Nanobody substitutions against a DUF2564 domain-containing protein

The target is a DUF2564 domain-containing protein: MSYEDGYKNLEQIELAIKAAQHMVGQATHSMDSEQLQAATAALEQAETQFKQALAYQGNIDEAFFAHSSALLDQATHQLEEAQDDYR

The starting nanobody, numbered sequentially along its chain: QVQLQESGGGLVQAGGSLKLSCTASGLISDIFTMGWFRQIARKKREFVASIFTIGGITNYLDSVKGRFIISRDDAKNTLYLQMNSLKPEDTAVYYCAASNSVIPLKRASRVDYWGQGTQVTVSS

Computed backbone of the complex, before any changes:
């Protein structure tokens, strides 16, 4: 994979994660069930895209991976805490 | 399906060292994170350490940082936990854990596959 193609794919993944973070923030503020479902779906799609990019590239920048994983972790944790009866 | 097999537990004196091993088999290409959890007495399983299968970035429970070292041998699909300066408080059943997720493996609820556990007993 060329450097430019790899960079564009990674940038799109980060944007997807940040969009999901935004949706989680709004959903956990409103606690609206449709917004919570949409935020959940957005996180799942972002994670799926991340996994697909990892499989496609085979070798990824460790700093990008750590940063993106941490953002996804924060958003997922926030959504789970808002809905988690076992917290 | 993924199977995890731990070994290396046992009885050790306080201040001593022990190395745990966990061999993964099955559909391991889908595993992005691996780690160790421990269960002290009747408490919930506590995160100890984790490592990503890509890039090798690690995370540690604060109380074990600097004493425990997680590592992985990719060729053998084997996860290790080197435990140094062991304290009686480290006595627990240690579980190997793995996940299909790219999220850091720091919570038991995120674990997709568990090993059977291996007992570590640290005597004073």
């Amino acid at each position: 994979m060329s450097y430019e193609d790899g960079y564009k794919n990674l940038e799109q993944i980060e944007l997807a994660i940040k969009a999901a973070q935004h949706m989680v923030g709004q959903a956990t503020h409103s606690m609206d069930s449709e917004q919570l479902q949409a935020a959940t779906a957005a996180l799942e799609q972002a994670e799926t895209q991340f996994k697909q990019a990892l499989a496609y590239q085979g070798n990824i920048d460790e700093a990008f991976f750590a940063h993106s994983s941490a953002l996804l972790d924060q958003a997922t944790h926030q959504l789970e805490e808002a809905q988690d009866d076992y917290r | 399906q993924v199977q995890l097999q731990e070994s290396g537990g046992g009885l050790v004196q306080a201040g001593g060292s022990l190395k745990l091993s966990c061999t993964a088999s099955g559909l391991i290409s889908d595993i992005f994170t691996m780690g160790w959890f421990r269960q002290i007495a009747r408490k919930k399983r506590e995160f100890v350490a984790s490592i990503f299968t890509i890039g090798g970035i690690t995370n540690y429970l604060d109380s074990v940082k600097g004493r425990f070292i997680i590592s992985r041998d990719d060729a053998k699909n084997t996860l290790y936990l080197q435990m140094n300066s062991l304290k009686p408080e480290d006595t627990a059943v240690y579980y190997c854990a793995a996940s299909n997720s790219v999220i850091p493996l720091k919570r038991a609820s995120r674990v997709d596959y568990w090993g059977q556990g291996t007992q570590v007993t640290v005597s004073s």

Structures and binding changes alike are computed, not measured, and reflect how a prediction model rates each variant's interface.

1. The starting design is our first template, and we make two substitutions: Phe52 to Val in CDR2 and Val102 to Glu in CDR3. Phe52 rests on target Phe65, while Val102 sits against target Glu47, Phe50 and Phe65. The variant is a far poorer predicted binder, with no reliable placement on the target. A carboxylate among aromatic rings and beside Glu47 is a plausible cause, though the substitutions are not separated.

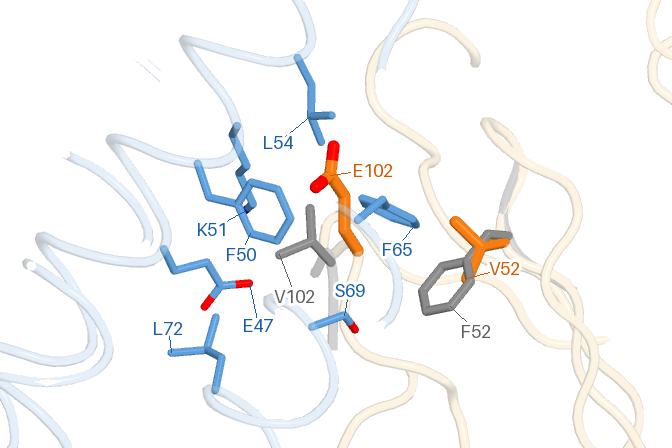
Val102 to Glu and Phe52 to Val, laid onto the template's pose, with old side chains gray, new ones orange and target residues, including Glu47, Phe50 and Phe65, blue. The close-ups each come from a single predicted structure, whose polar contacts are dashed; a bond that most other predictions lack is treated as absent in the text.

2. Next is Asn100 to Glu in CDR3, where the backbone hydrogen-bonds to target Lys51. Predicted binding is about the same, and the template stays. The bond persists, presumably because it does not depend on the side chain.

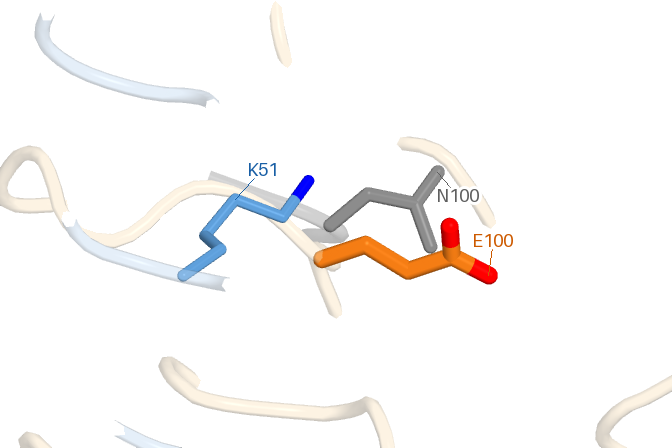
Asn100 to Glu beside target Lys51.

3. Now we change Val102 to Tyr. Besides its packing, the valine makes backbone hydrogen bonds to target Glu47 and Ser69. This is a far poorer predicted binder, and the model cannot dock it with confidence. The space by target Phe50 and Phe65 is probably too small for the ring.

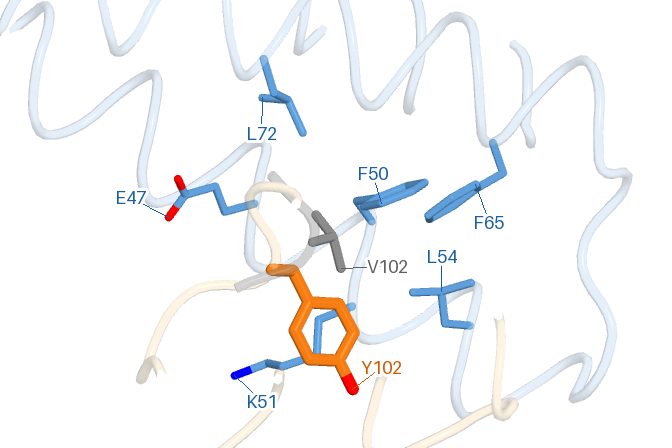
Val102 to Tyr among target Glu47, Phe50 and Phe65.

4. Ile103 to Leu alters a CDR3 residue lying on target Leu72, Asp73 and Thr76. The result is a comparable predicted binder, which is not kept. Leucine touches the same residues, as suits a similar hydrophobe, and binder Arg110 adds a salt bridge to target Asp73 without evident benefit.

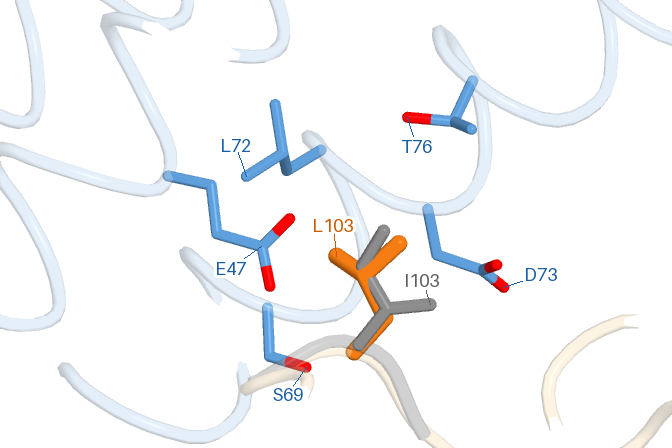
Ile103 to Leu near target Leu72, Asp73 and Thr76.

5. Ser101 to His replaces a CDR3 residue that hydrogen-bonds to target Glu47. Predicted binding hardly moves, so serine stays. Histidine keeps the bond and also leans on Glu47, but nearby gains and losses may cancel: binder Val102, for instance, reaches target Lys51 and Leu54 while losing its bond to Ser69.

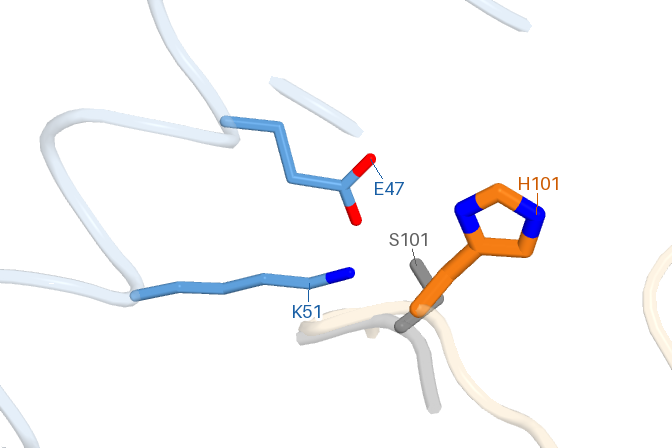
Ser101 to His with target Glu47 and Lys51.

6. This variant combines Ile54 to Met with Ser101 to Glu. Ile54, in CDR2, touches target Leu54 and Ile60, and Ser101 bonds to target Glu47. We get a far poorer predicted binder, without a trustworthy pose. Repulsion between the new glutamate and Glu47 is a likely reason, but methionine may contribute.

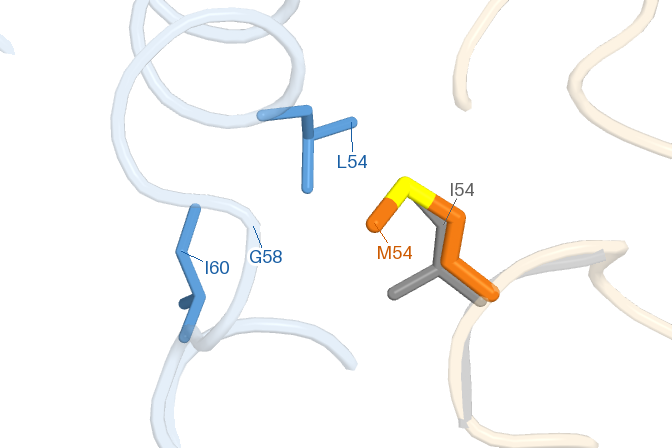
Ile54 to Met near target Leu54, Gly58 and Ile60.

7. Val102 to Ile adds one carbon against target Glu47, Phe50 and Phe65. It gives an equivalent predicted binder, and the template is unchanged. Isoleucine retains the backbone bonds and extends to target Lys51 and Leu72, while binder Ile103 leaves target Thr76. The site seems to tolerate a little more aliphatic bulk without rewarding it.

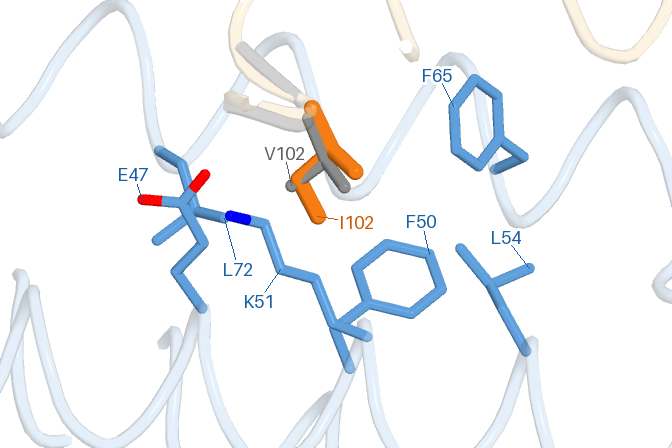
Val102 to Ile among target Phe50, Lys51, Phe65 and Leu72.

8. Here Gly55 to Asn accompanies Pro104 to Asn. Gly55, in CDR2, only grazes target Glu62, whereas Pro104, in CDR3, rests on target Ser69 and Asp73. The pair makes a poorer predicted binder, whose placement is too uncertain to give contacts. Losing proline may loosen the loop, though either substitution could be responsible.

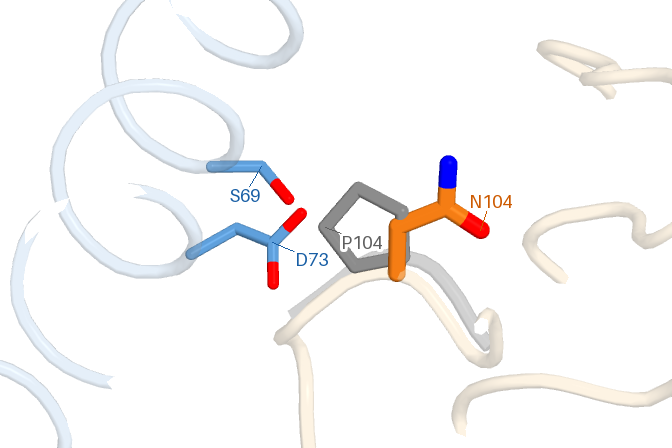
Pro104 to Asn beside target Ser69 and Asp73.

9. Phe52 to Ala removes the ring that lies on target Phe65. The variant is a better predicted binder and becomes the template. Alanine scarcely reaches Phe65, but binder Val102 now meets target Lys51, and binder Arg107 lies against target Glu80, while contacts with target Leu54 and Ser69 thin out. Perhaps the smaller residue lets the loops settle more comfortably.

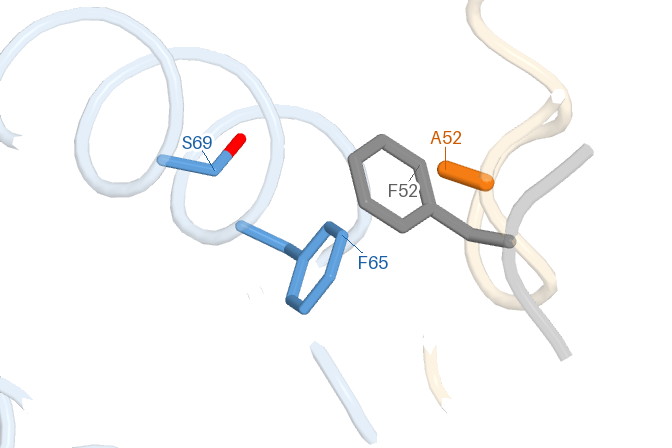
Phe52 to Ala with target Phe65 and Ser69.

10. With Ala52 in place, we try Lys106 to Tyr in CDR3, where lysine forms a salt bridge with target Asp73. A poorer predicted binder results. Tyrosine only brushes Asp73, and binder Pro104 loses touch with it too. The missing positive charge probably matters, even though binder Arg107 picks up a bridge to that aspartate.

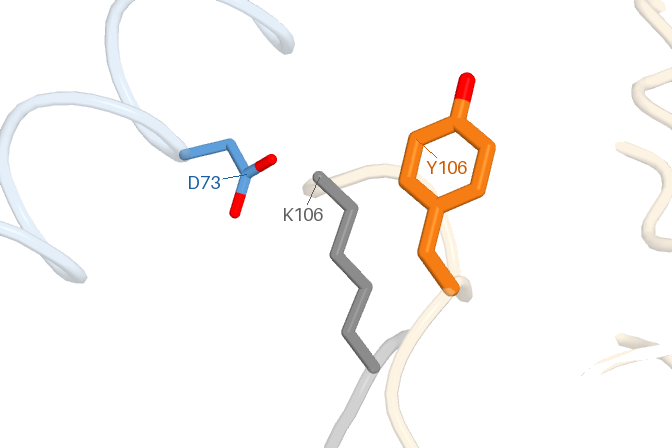
Lys106 to Tyr beside target Asp73.

11. Gly55 to Asn now comes with Asn100 to Gln. The glycine lies just within reach of target Glu62, and the backbone of Asn100 bonds to target Lys51. This is a poorer predicted binder. Gln100 keeps the bond and Asn55 meets target Glu62 and Phe65, but binder Ile54 loses target Ile60. Replacing glycine may distort CDR2, although neither substitution is tested alone.

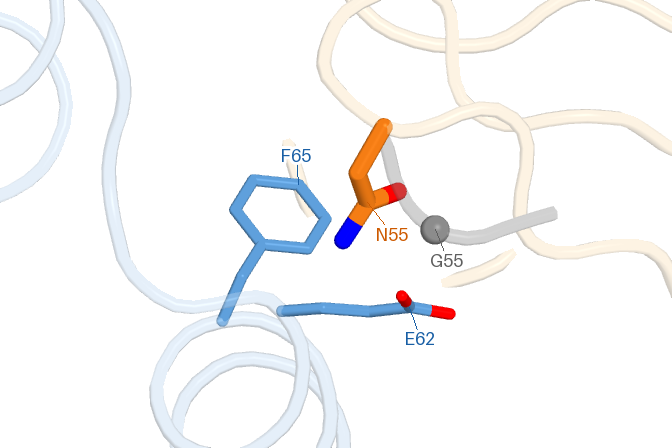
Gly55 to Asn near target Glu62 and Phe65.

12. Pro104 to Ile replaces the ring that sits on target Ser69 and Asp73. The variant is a poorer predicted binder than the template. Isoleucine contacts target Phe65, Ala66 and Ser69, with a backbone bond to the serine, while binder Ile54 loses target Ile60 and Phe65. The new side chain appears to gain its contacts at CDR2's expense.

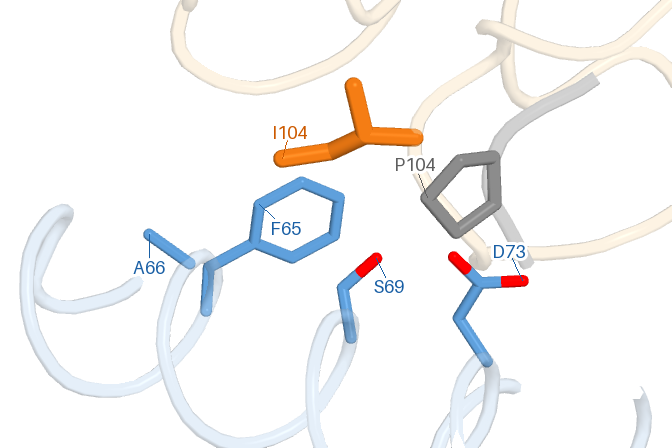
Pro104 to Ile with target Phe65, Ala66, Ser69 and Asp73.

13. In CDR1, Phe32 to Asp changes a residue packed against target Lys51 and Leu54. The outcome is a far poorer predicted binder, for which no dependable pose emerges. Aspartate could in principle pair with the lysine, but this patch seems to need nonpolar cover for the leucine and the lysine's carbon chain.

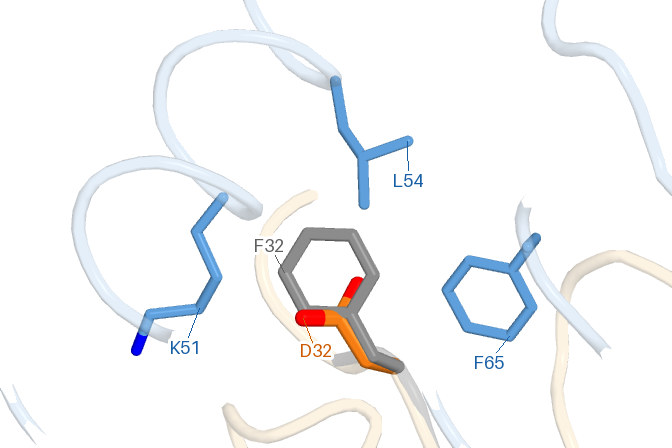
Phe32 to Asp, laid onto the template's pose, near target Lys51, Leu54 and Phe65.

14. Phe32 to Met offers those same target residues, Lys51 and Leu54, a flexible hydrophobe. It is a poorer predicted binder. Methionine makes only glancing contact with Leu54, and binder Ile54 shifts from target Ile60 to Leu54. A thin chain apparently cannot stand in for a broad ring.

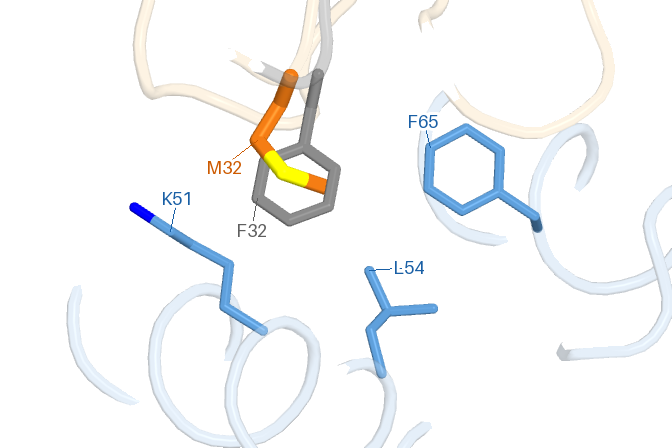
Phe32 to Met near target Lys51, Leu54 and Phe65.

15. Pro104 to Phe puts an aromatic residue where proline meets target Ser69 and Asp73. This gives a far poorer predicted binder that cannot be placed reliably. Taken with the asparagine and isoleucine variants, it suggests that proline's compact shape and restrained backbone suit this close approach to the target helix.

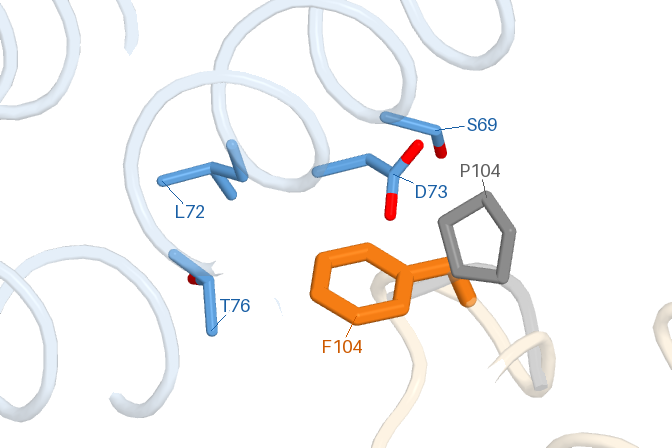
Pro104 to Phe with target Ser69, Leu72, Asp73 and Thr76.

16. We now pair Ile103 to Val with Lys106 to Arg. Ile103 covers target Leu72, Asp73 and Thr76, and Lys106 bridges to that same aspartate. Together they make a better predicted binder, and both enter the template. Valine retains Leu72 and Asp73, while arginine keeps the salt bridge and also packs against Asp73. Its broad charged group may explain the gain, but we cannot credit either substitution alone.

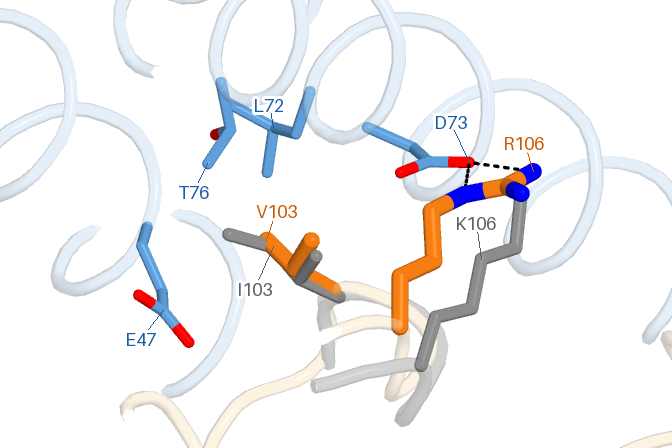
Ile103 to Val and Lys106 to Arg near target Leu72, Asp73 and Thr76.

17. Phe32 to Gln replaces a ring that, in this template, touches target Lys51, Leu54 and Phe65. The variant is a far poorer predicted binder, and its pose is uncertain. Since glutamine is neutral, the trouble at this position is probably lost nonpolar packing more than charge.

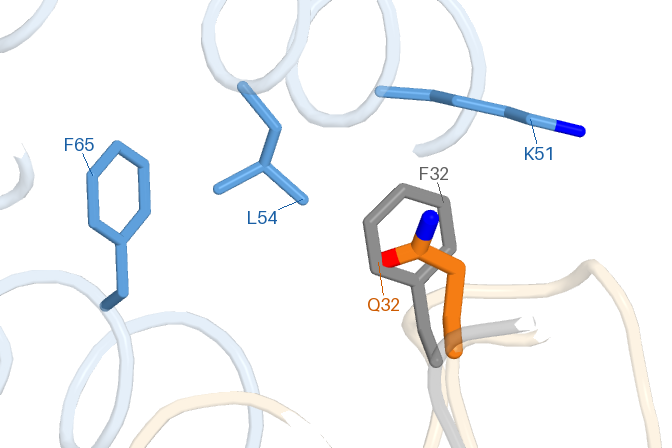
Phe32 to Gln near target Lys51, Leu54 and Phe65.

18. Phe32 to Ile brings a branched hydrophobe to the ring's place on target Lys51, Leu54 and Phe65. We obtain a poorer predicted binder. Isoleucine reaches Lys51 and Phe65 but misses Leu54, and binder Asn100 and Val102 lose backbone bonds to the target, though other polar contacts form. Phenylalanine's shape seems necessary to span the patch.

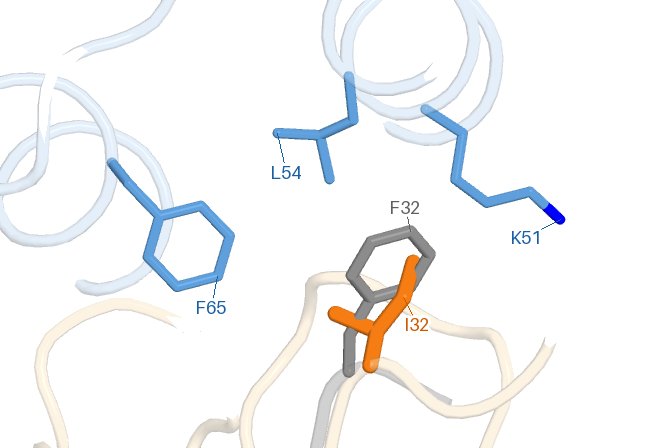
Phe32 to Ile near target Lys51, Leu54 and Phe65.

19. Ser101 to Arg lengthens the residue that hydrogen-bonds to target Glu47. This is a better predicted binder, and it becomes the template. Arginine lies along Glu47 and forms a salt bridge with it, so complementary charge is the likely reason. Binder Val102 also regains its backbone bond to target Ser69, and binder Arg110 engages target Asp73 and Thr76.

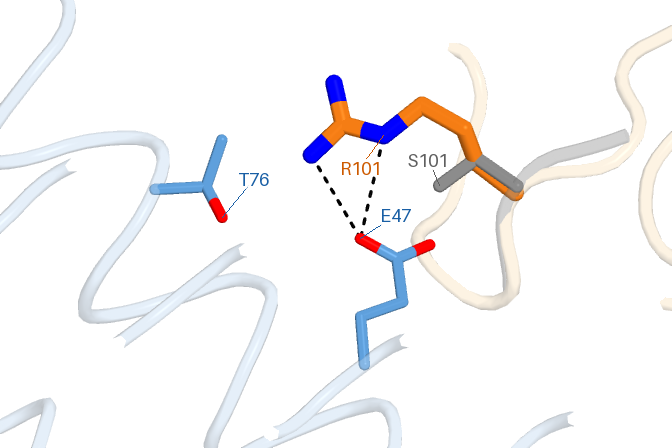
Ser101 to Arg with target Glu47 and Thr76.

The best design overall carries Phe52 to Ala, Ser101 to Arg, Ile103 to Val and Lys106 to Arg: QVQLQESGGGLVQAGGSLKLSCTASGLISDIFTMGWFRQIARKKREFVASIATIGGITNYLDSVKGRFIISRDDAKNTLYLQMNSLKPEDTAVYYCAASNRVVPLRRASRVDYWGQGTQVTVSS

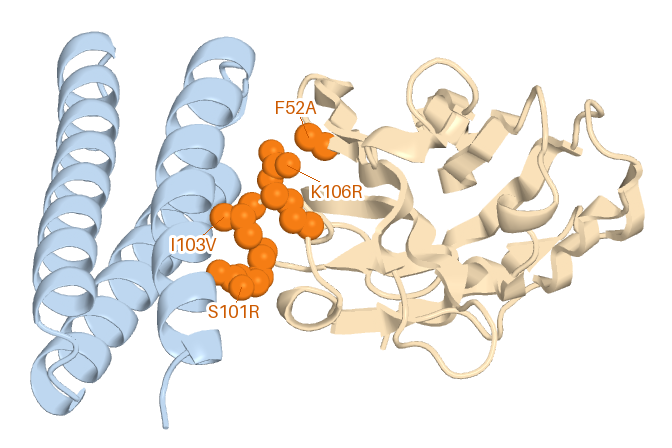
The whole final complex, with the target pale blue, the binder pale orange and side chains that differ from the start as orange spheres.

It is a far better predicted binder than the starting nanobody, although its modelled interface is only moderately confident.

On this mostly helical site, the predictions favor closely fitted nonpolar residues over the target's hydrophobic patch. Binder Phe32 spans target Lys51, Leu54 and Phe65, and outperforms every replacement tried, especially the polar ones. Binder position 102 suits valine or isoleucine against target Phe50 and Phe65, with its backbone bonded to Glu47 and Ser69. Binder Ile54 covers target Ile60 and Phe65, an aliphatic residue at binder position 103 covers target Leu72, and proline is preferred at 104. At binder position 52, alanine does better than phenylalanine despite touching less.

Around that patch, the predictions favor positive charge facing the target's acids: binder Arg101 for target Glu47, and binder Arg106, Arg107 and Arg110 for target Asp73, Glu80 and Asp84, though the last two arginines are never varied. They disfavor aromatic bulk at binder positions 102 and 104 and tyrosine in place of the charge at 106. Less certainly, because the evidence comes from paired substitutions, they also disfavor glutamate at 101 or 102 and asparagine at 55.